Scientist: The target is the curli assembly protein CsgC from Alcanivorax nanhaiticus: MPAISDTPHCTLHILQDATDSLHRYQLALECKETGGHIRYELQVTRKGKSGTSQAGQSGTTMIDSDHLLLGNVKINLQAADTVLVTGMVRDADEQIIAEAFQEFSVQ

The starting minibinder is: NVARLRRRLRRMLKRLPPSPDIERLAKLVERIFNDPGMSDAEKMFMLRQVARVLENREERYRRRQQ

Structure prediction before any mutation:
Amino acid sequence: MPAISDTPHCTLHILQDATDSLHRYQLALECKETGGHIRYELQVTRKGKSGTSQAGQSGTTMIDSDHLLLGNVKINLQAADTVLVTGMVRDADEQIIAEAFQEFSVQ
Amino acid sequence: NVARLRRRLRRMLKRLPPSPDIERLAKLVERIFNDPGMSDAEKMFMLRQVARVLENREERYRRRQQ
Repeated sequence: MPAISDTPHCTLHILQDATDSLHRYQLALECKETGGHIRYELQVTRKGKSGTSQAGQSGTTMIDSDHLLLGNVKINLQAADTVLVTGMVRDADEQIIAEAFQEFSVQ
Repeated sequence: NVARLRRRLRRMLKRLPPSPDIERLAKLVERIFNDPGMSDAEKMFMLRQVARVLENREERYRRRQQ
């Protein structure tokens, strides 16, 4: 079989759920190989009627399973708000190994 | 200054390999730029978030090319 020539193969997804006006955003990291330290960044940028705002989280952890949940940003949103969510994961060498973005509209 | 940032982002988009994600980012840039409900300051703020995404994509692409 040919050797794997690339860095760990990871895919990042943005998870969203809501209860009433409270919206929660997390990252789901899925990697073919485990091991290693990572640093993640989760940014939530809101555009509402009266302006813009941003909330974010960052942290470090180890990849100890093939499905890893990262971050937990909760934000109250109103009808007609739009939200841009971005995620990024770097390995111990500061190389970006996964990234994601998604726009959400409220209601 | 919003127009200058938009032009920069469009140049970055052209330098990256085509993909569904790149098409979505291109559409997002235009939607922000053309949104009549955003002030110039708000457009700058939102476009800077898109710029971060594109910078990350360029970083990954350039690393693979070294």

Colleague: Every structure and binding outcome here comes from computation, not from measurement.

Scientist: How does binding shift, if at all, with E59→A in the binder?

Colleague: Predicted binding shifts sharply downward. E59, on the binder's third helix, forms a salt bridge with the target's R90 and rests against its I96. Alanine has neither the charge nor the length for that, which may be why the model finds no reliable way to dock this candidate. The starting design remains the baseline.

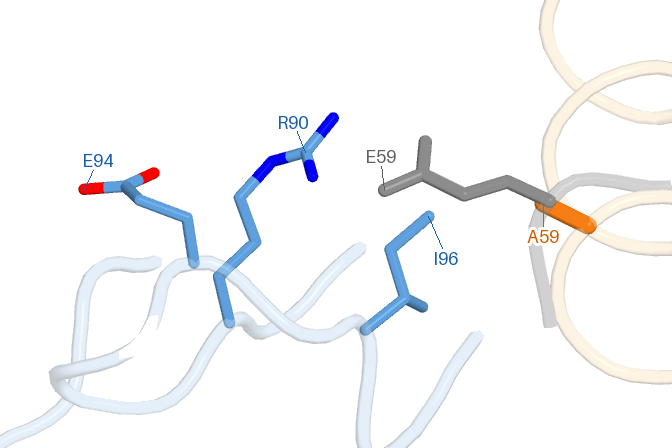
E59→A is shown with the old side chain in gray, the new one in orange, and the target's R90, E94 and I96 in blue. The close-ups each come from a single predicted structure, whose polar contacts are dashed; the discussion ignores those that don't recur across predictions.

Scientist: Is the L28→E candidate a poorer binder than the baseline?

Colleague: Yes, it is predicted to be far poorer. L28, on the second helix, lies against the target's L84, and with glutamate there the binding mode becomes uncertain. A negative charge probably sits badly beside a hydrophobic side chain, especially with the target's E103 nearby. We keep leucine.

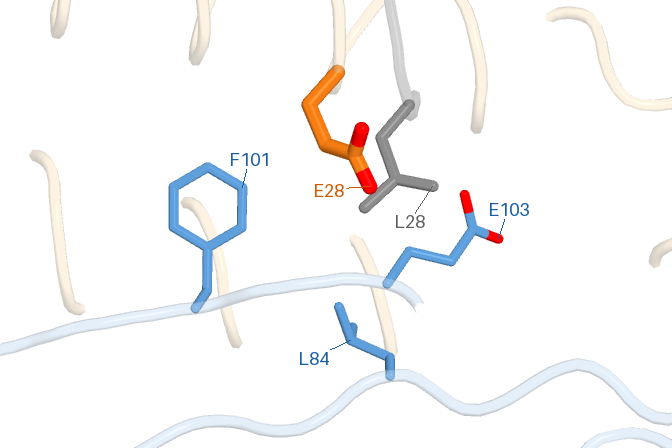
L28→E is shown with the target's L84, F101 and E103.

Scientist: Does F45→N + Q49→N improve affinity?

Colleague: No, predicted affinity drops steeply. On the third helix, F45 covers the target's T45, T52 and Q54, while Q49 touches T45 and hydrogen-bonds to Q54. With both asparagines, no convincing complex emerges. Shorter polar side chains may leave that stretch of sheet uncovered, but I can't divide the blame between the substitutions. Neither is kept.

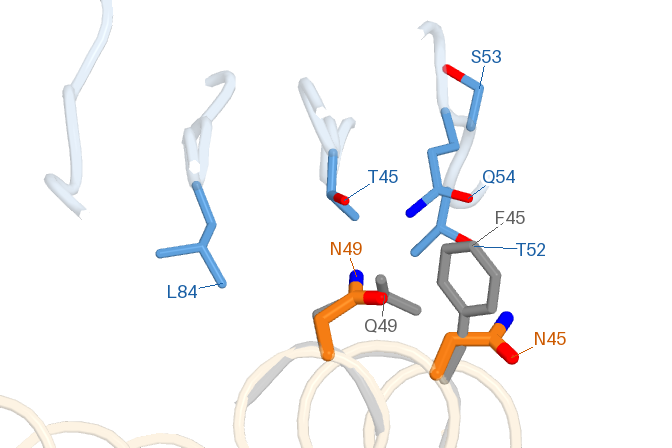
F45→N + Q49→N is laid onto the earlier design's pose, with the target's T45, T52 and Q54 among the residues drawn.

Scientist: Which way does binding move with N56→D?

Colleague: Far downward, in the prediction. The binder's N56 rests on the target's I96, and the aspartate candidate has no dependable placement. The shape hardly changes, so the site may need asparagine's neutral amide, which can donate hydrogen bonds where aspartate cannot. The old contact alone doesn't establish that. N56 stays.

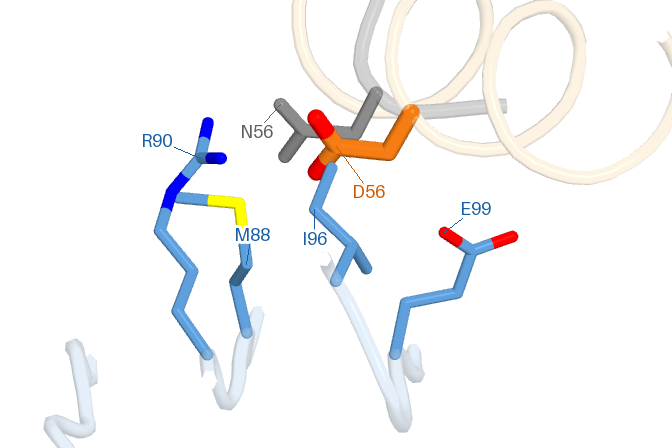
N56→D is shown with the target's M88, R90, I96 and E99.

Scientist: Does E59→V make a weaker binder?

Colleague: Yes, a much weaker one is predicted. Valine makes no lasting contact with the target, so both the salt bridge to R90 and the packing against I96 disappear. A small hydrophobic group seems no substitute for a long acidic one, and the baseline is unchanged.

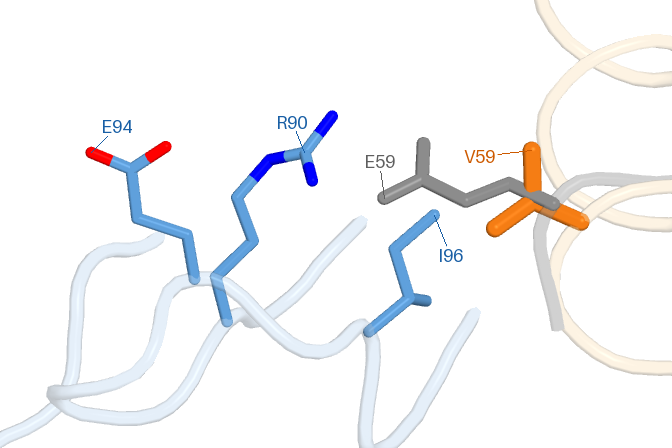
E59→V is shown with the target's R90, E94 and I96.

Scientist: Can you tell me whether L28→A raises affinity?

Colleague: No, predicted affinity is about steady. Alanine touches the target's F101 where leucine touched L84. Elsewhere, the binder's D21 loses contact with F101, its R31 settles against the target's E103, and its E42 gains a salt bridge with the target's K47. Since losing bulk is tolerated, glutamate's trouble at this position was probably its charge. With no clear gain, L28 stays.

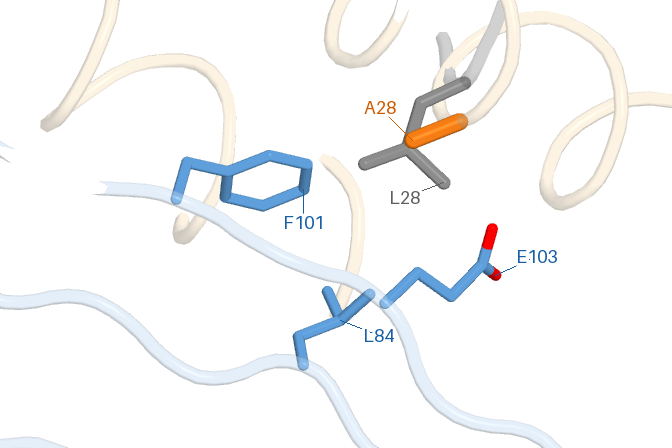
L28→A is shown with the target's L84, F101 and E103.

Scientist: What shift, if any, comes with E59→N?

Colleague: A large downward shift in predicted binding. Asparagine is polar, but it is shorter than glutamate and cannot form a salt bridge with the target's R90. The model can't place this candidate with confidence, which suggests that polarity alone is insufficient. We keep E59.

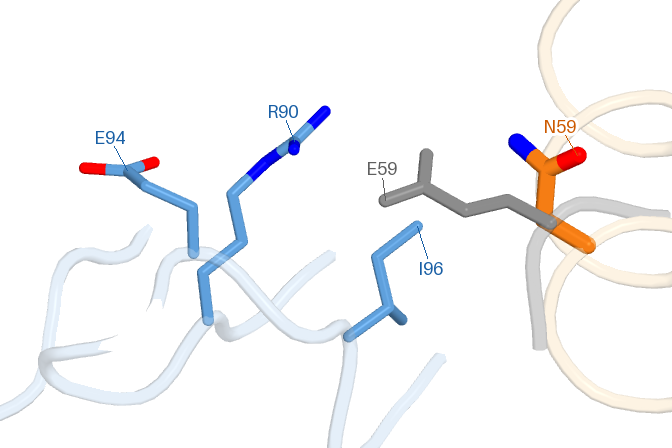
E59→N is shown with the target's R90, E94 and I96.

Scientist: Is R48→Q + R63→K poorer than the baseline?

Colleague: No, it is predicted to bind better. Both positions are on the third helix. Residue 48 has no persistent target contact before or after, and K63 touches and hydrogen-bonds to the target's Q95 just as arginine did. The contacts therefore don't explain the gain, and neither substitution can be credited alone. Both go into the new baseline.

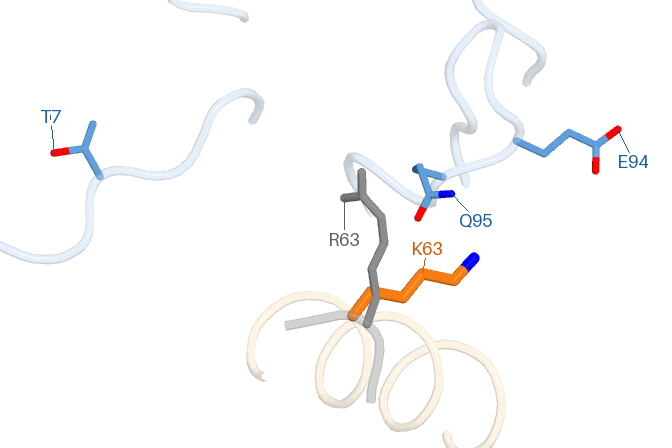
R63→K is shown with the target's T7, E94 and Q95.

Scientist: Does affinity improve with Q49→R?

Colleague: No, computed affinity drops. Arginine still touches the target's T45 but loses glutamine's hydrogen bond to Q54. The binder's F45 also loses contact with Q54, and its K63 no longer hydrogen-bonds to the target's Q95. Glutamine appears to have the length and polar group that suit this spot, so it stays.

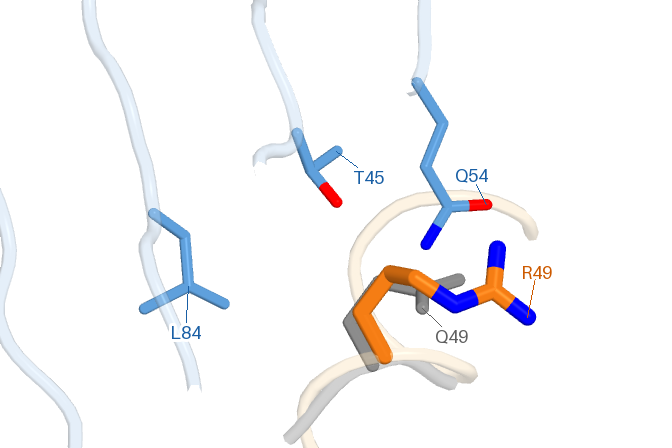
Q49→R is shown with the target's T45, Q54 and L84.

Scientist: How does binding respond to F45→W + Q49→Y?

Colleague: It is predicted to fall a long way. The original pair fits over the target's T45, T52 and Q54, whereas the larger aromatics give no trustworthy complex. They sit a helical turn apart and may crowd the site or disrupt the hydrogen bond to Q54. Both a smaller pair and a larger pair fare badly, hinting at a need for close fit, though either substitution could be responsible. The baseline stands.

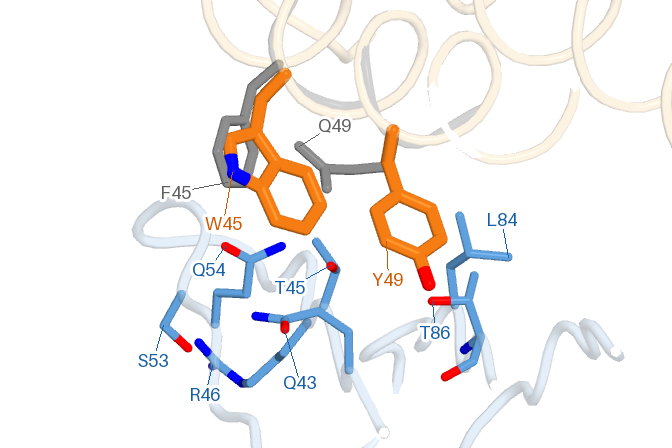
F45→W + Q49→Y is laid onto the earlier design's pose, with the target's Q43, T45 and Q54 among the residues drawn.

Scientist: Would the K63→F candidate bind more weakly?

Colleague: No, it is predicted to be roughly equivalent. Phenylalanine keeps lysine's contact with the target's Q95 but gives up the hydrogen bond. This position near the end of the helix seems to need neither that bond nor a positive charge. Lysine remains in the baseline.

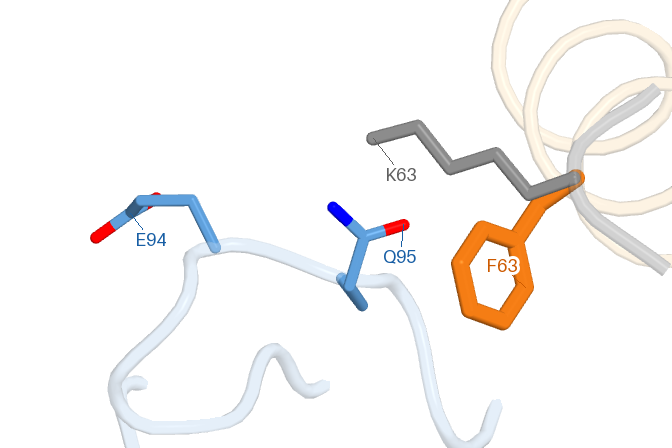
K63→F is shown with the target's E94 and Q95.

Scientist: Is affinity any higher with V53→I?

Colleague: Yes, predicted affinity improves. V53, in the middle of the third helix, sits against the target's T86 and F101, and isoleucine keeps the same partners. Its extra carbon plausibly fills the space more snugly, and it also tends to suit a helix better than valine does. This candidate becomes the baseline.

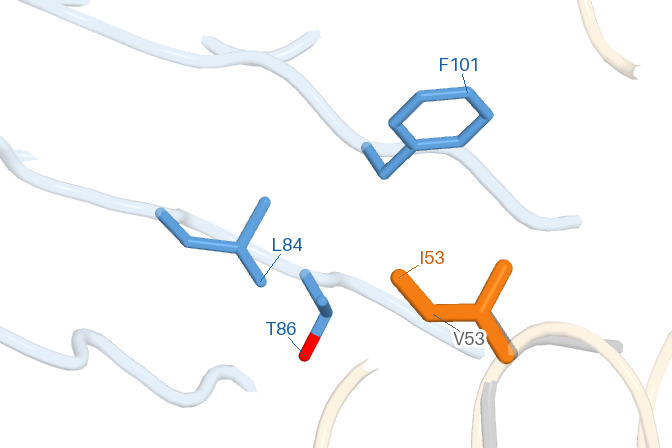
V53→I is shown with the target's L84, T86 and F101.

Scientist: Does N56→A shift binding either way?

Colleague: It shifts strongly downward in the prediction. Asparagine touched the target's I96, while alanine touches M88 and E99 as well, and the binder's R60 gains contact with the target's I97. However, the binder's E59 loses its salt bridge to R90, and its F45 loses contact with T52. The smaller side chain may let the helix settle differently, at the expense of more valuable interactions. As with aspartate, removing the amide looks costly, so N56 stays.

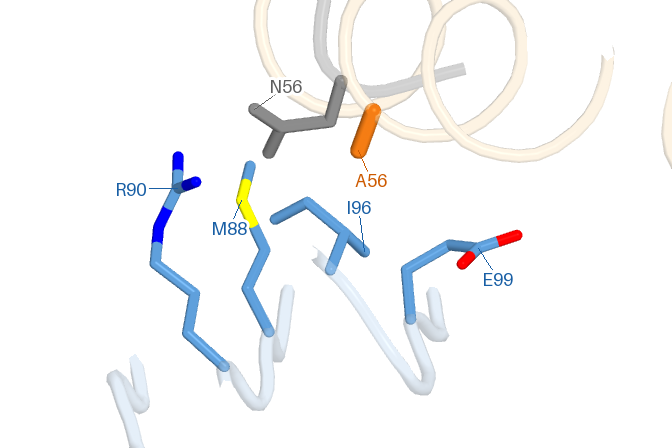
N56→A is shown with the target's M88, R90, I96 and E99.

Scientist: Is E42→D a poorer binder than the baseline?

Colleague: No, the prediction makes them about equal. E42, early in the third helix, lies against the target's K47 and T52. Aspartate keeps those contacts and adds a salt bridge with K47. A salt bridge at the rim has to compete with water, which could explain why it brings no clear benefit. We keep E42.

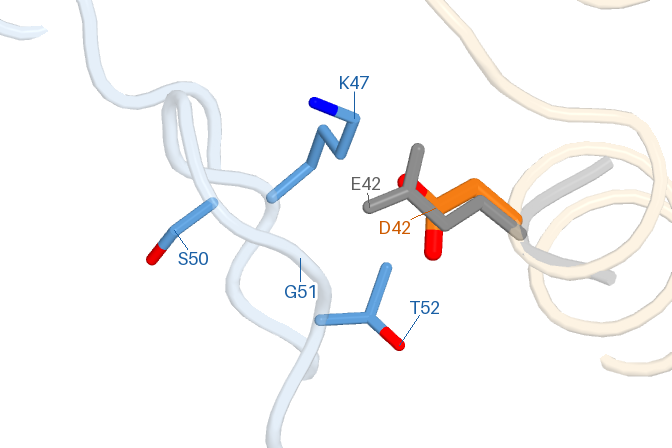
E42→D is shown with the target's K47, S50, G51 and T52.

Scientist: Does R31→Y + I53→E strengthen binding?

Colleague: No, predicted affinity falls heavily. R31, on the second helix, forms a salt bridge with the target's E103, and I53 nestles against T86 and F101. This candidate has no credible docked arrangement. Tyrosine removes a complementary charge, and glutamate puts a charge where hydrophobic side chains have worked. Either could be damaging, and neither is carried forward.

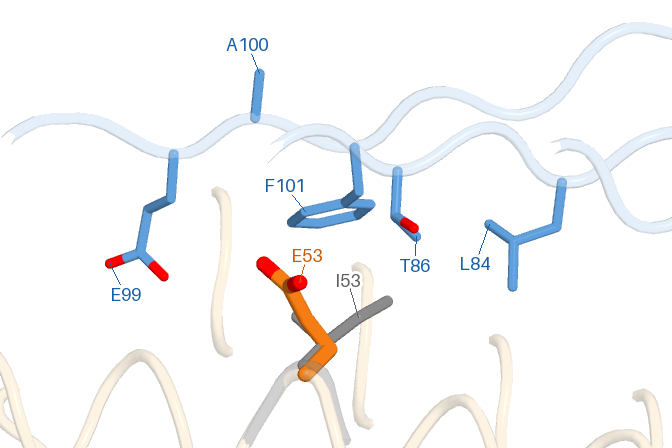
I53→E is laid onto the earlier design's pose, with the target's L84, T86, E99, A100 and F101.

Scientist: Where does binding go with F45→L + E59→D?

Colleague: Sharply down, according to the model. Leucine retains phenylalanine's contacts with the target's T45, T52 and Q54, but aspartate no longer holds on to R90 or I96. The binder's Q49 also loses its hydrogen bond to Q54, and its L28 loses a contact with E103. Aspartate may be too short despite its charge, which would fit the other results at position 59, but leucine could contribute too. The baseline is unchanged.

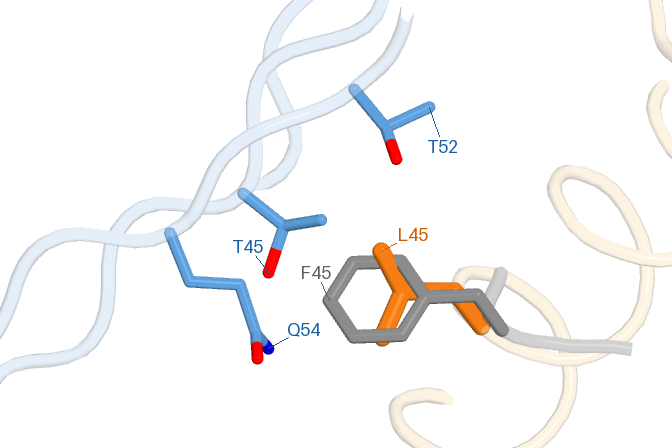
F45→L is shown with the target's T45, T52 and Q54.

Scientist: Which design comes out best overall?

Colleague: The one carrying R48→Q + V53→I + R63→K. It has a confidently modelled interface and is predicted to bind far better than the starting design.

Its sequence is: NVARLRRRLRRMLKRLPPSPDIERLAKLVERIFNDPGMSDAEKMFMLQQVARILENREERYRKRQQ

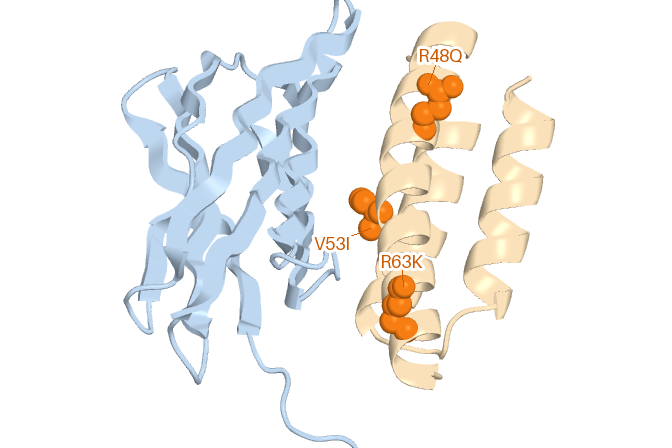
The whole final complex is shown with the target in pale blue, the binder in pale orange, and the side chains that differ from the start as orange spheres.

Scientist: What does this target want from a binder?

Colleague: The predictions favor a helix laid across the target's strands, with a hydrophobic center and well-placed polar groups on either side. At binder position 53, isoleucine is preferred to valine against the target's T86 and F101. Glutamate at 59 supplies the charge and reach for the target's R90, and asparagine at 56 suits the spot beside I96. Glutamine at 49 hydrogen-bonds to the target's Q54, next to phenylalanine at 45, although the evidence for that ring comes only from paired substitutions.

The modelled interface also draws on the binder's D21, R24 and L25 around the target's F101. Binder arginines meet target glutamates: R31 with E103, R52 with E41, and R57 and R60 with E99. None of these binder residues is tested alone. There is more freedom at 28, where leucine or alanine serves, at 42, where either acid does, and at 63, which accepts quite different side chains.

The predictions argue against an acid at 28, aspartate or alanine at 56, arginine at 49, shrinking or enlarging 45 and 49 together, and shortening or neutralizing E59. They also caution against trusting added contacts, since a candidate can gain new ones and still be predicted to bind much worse.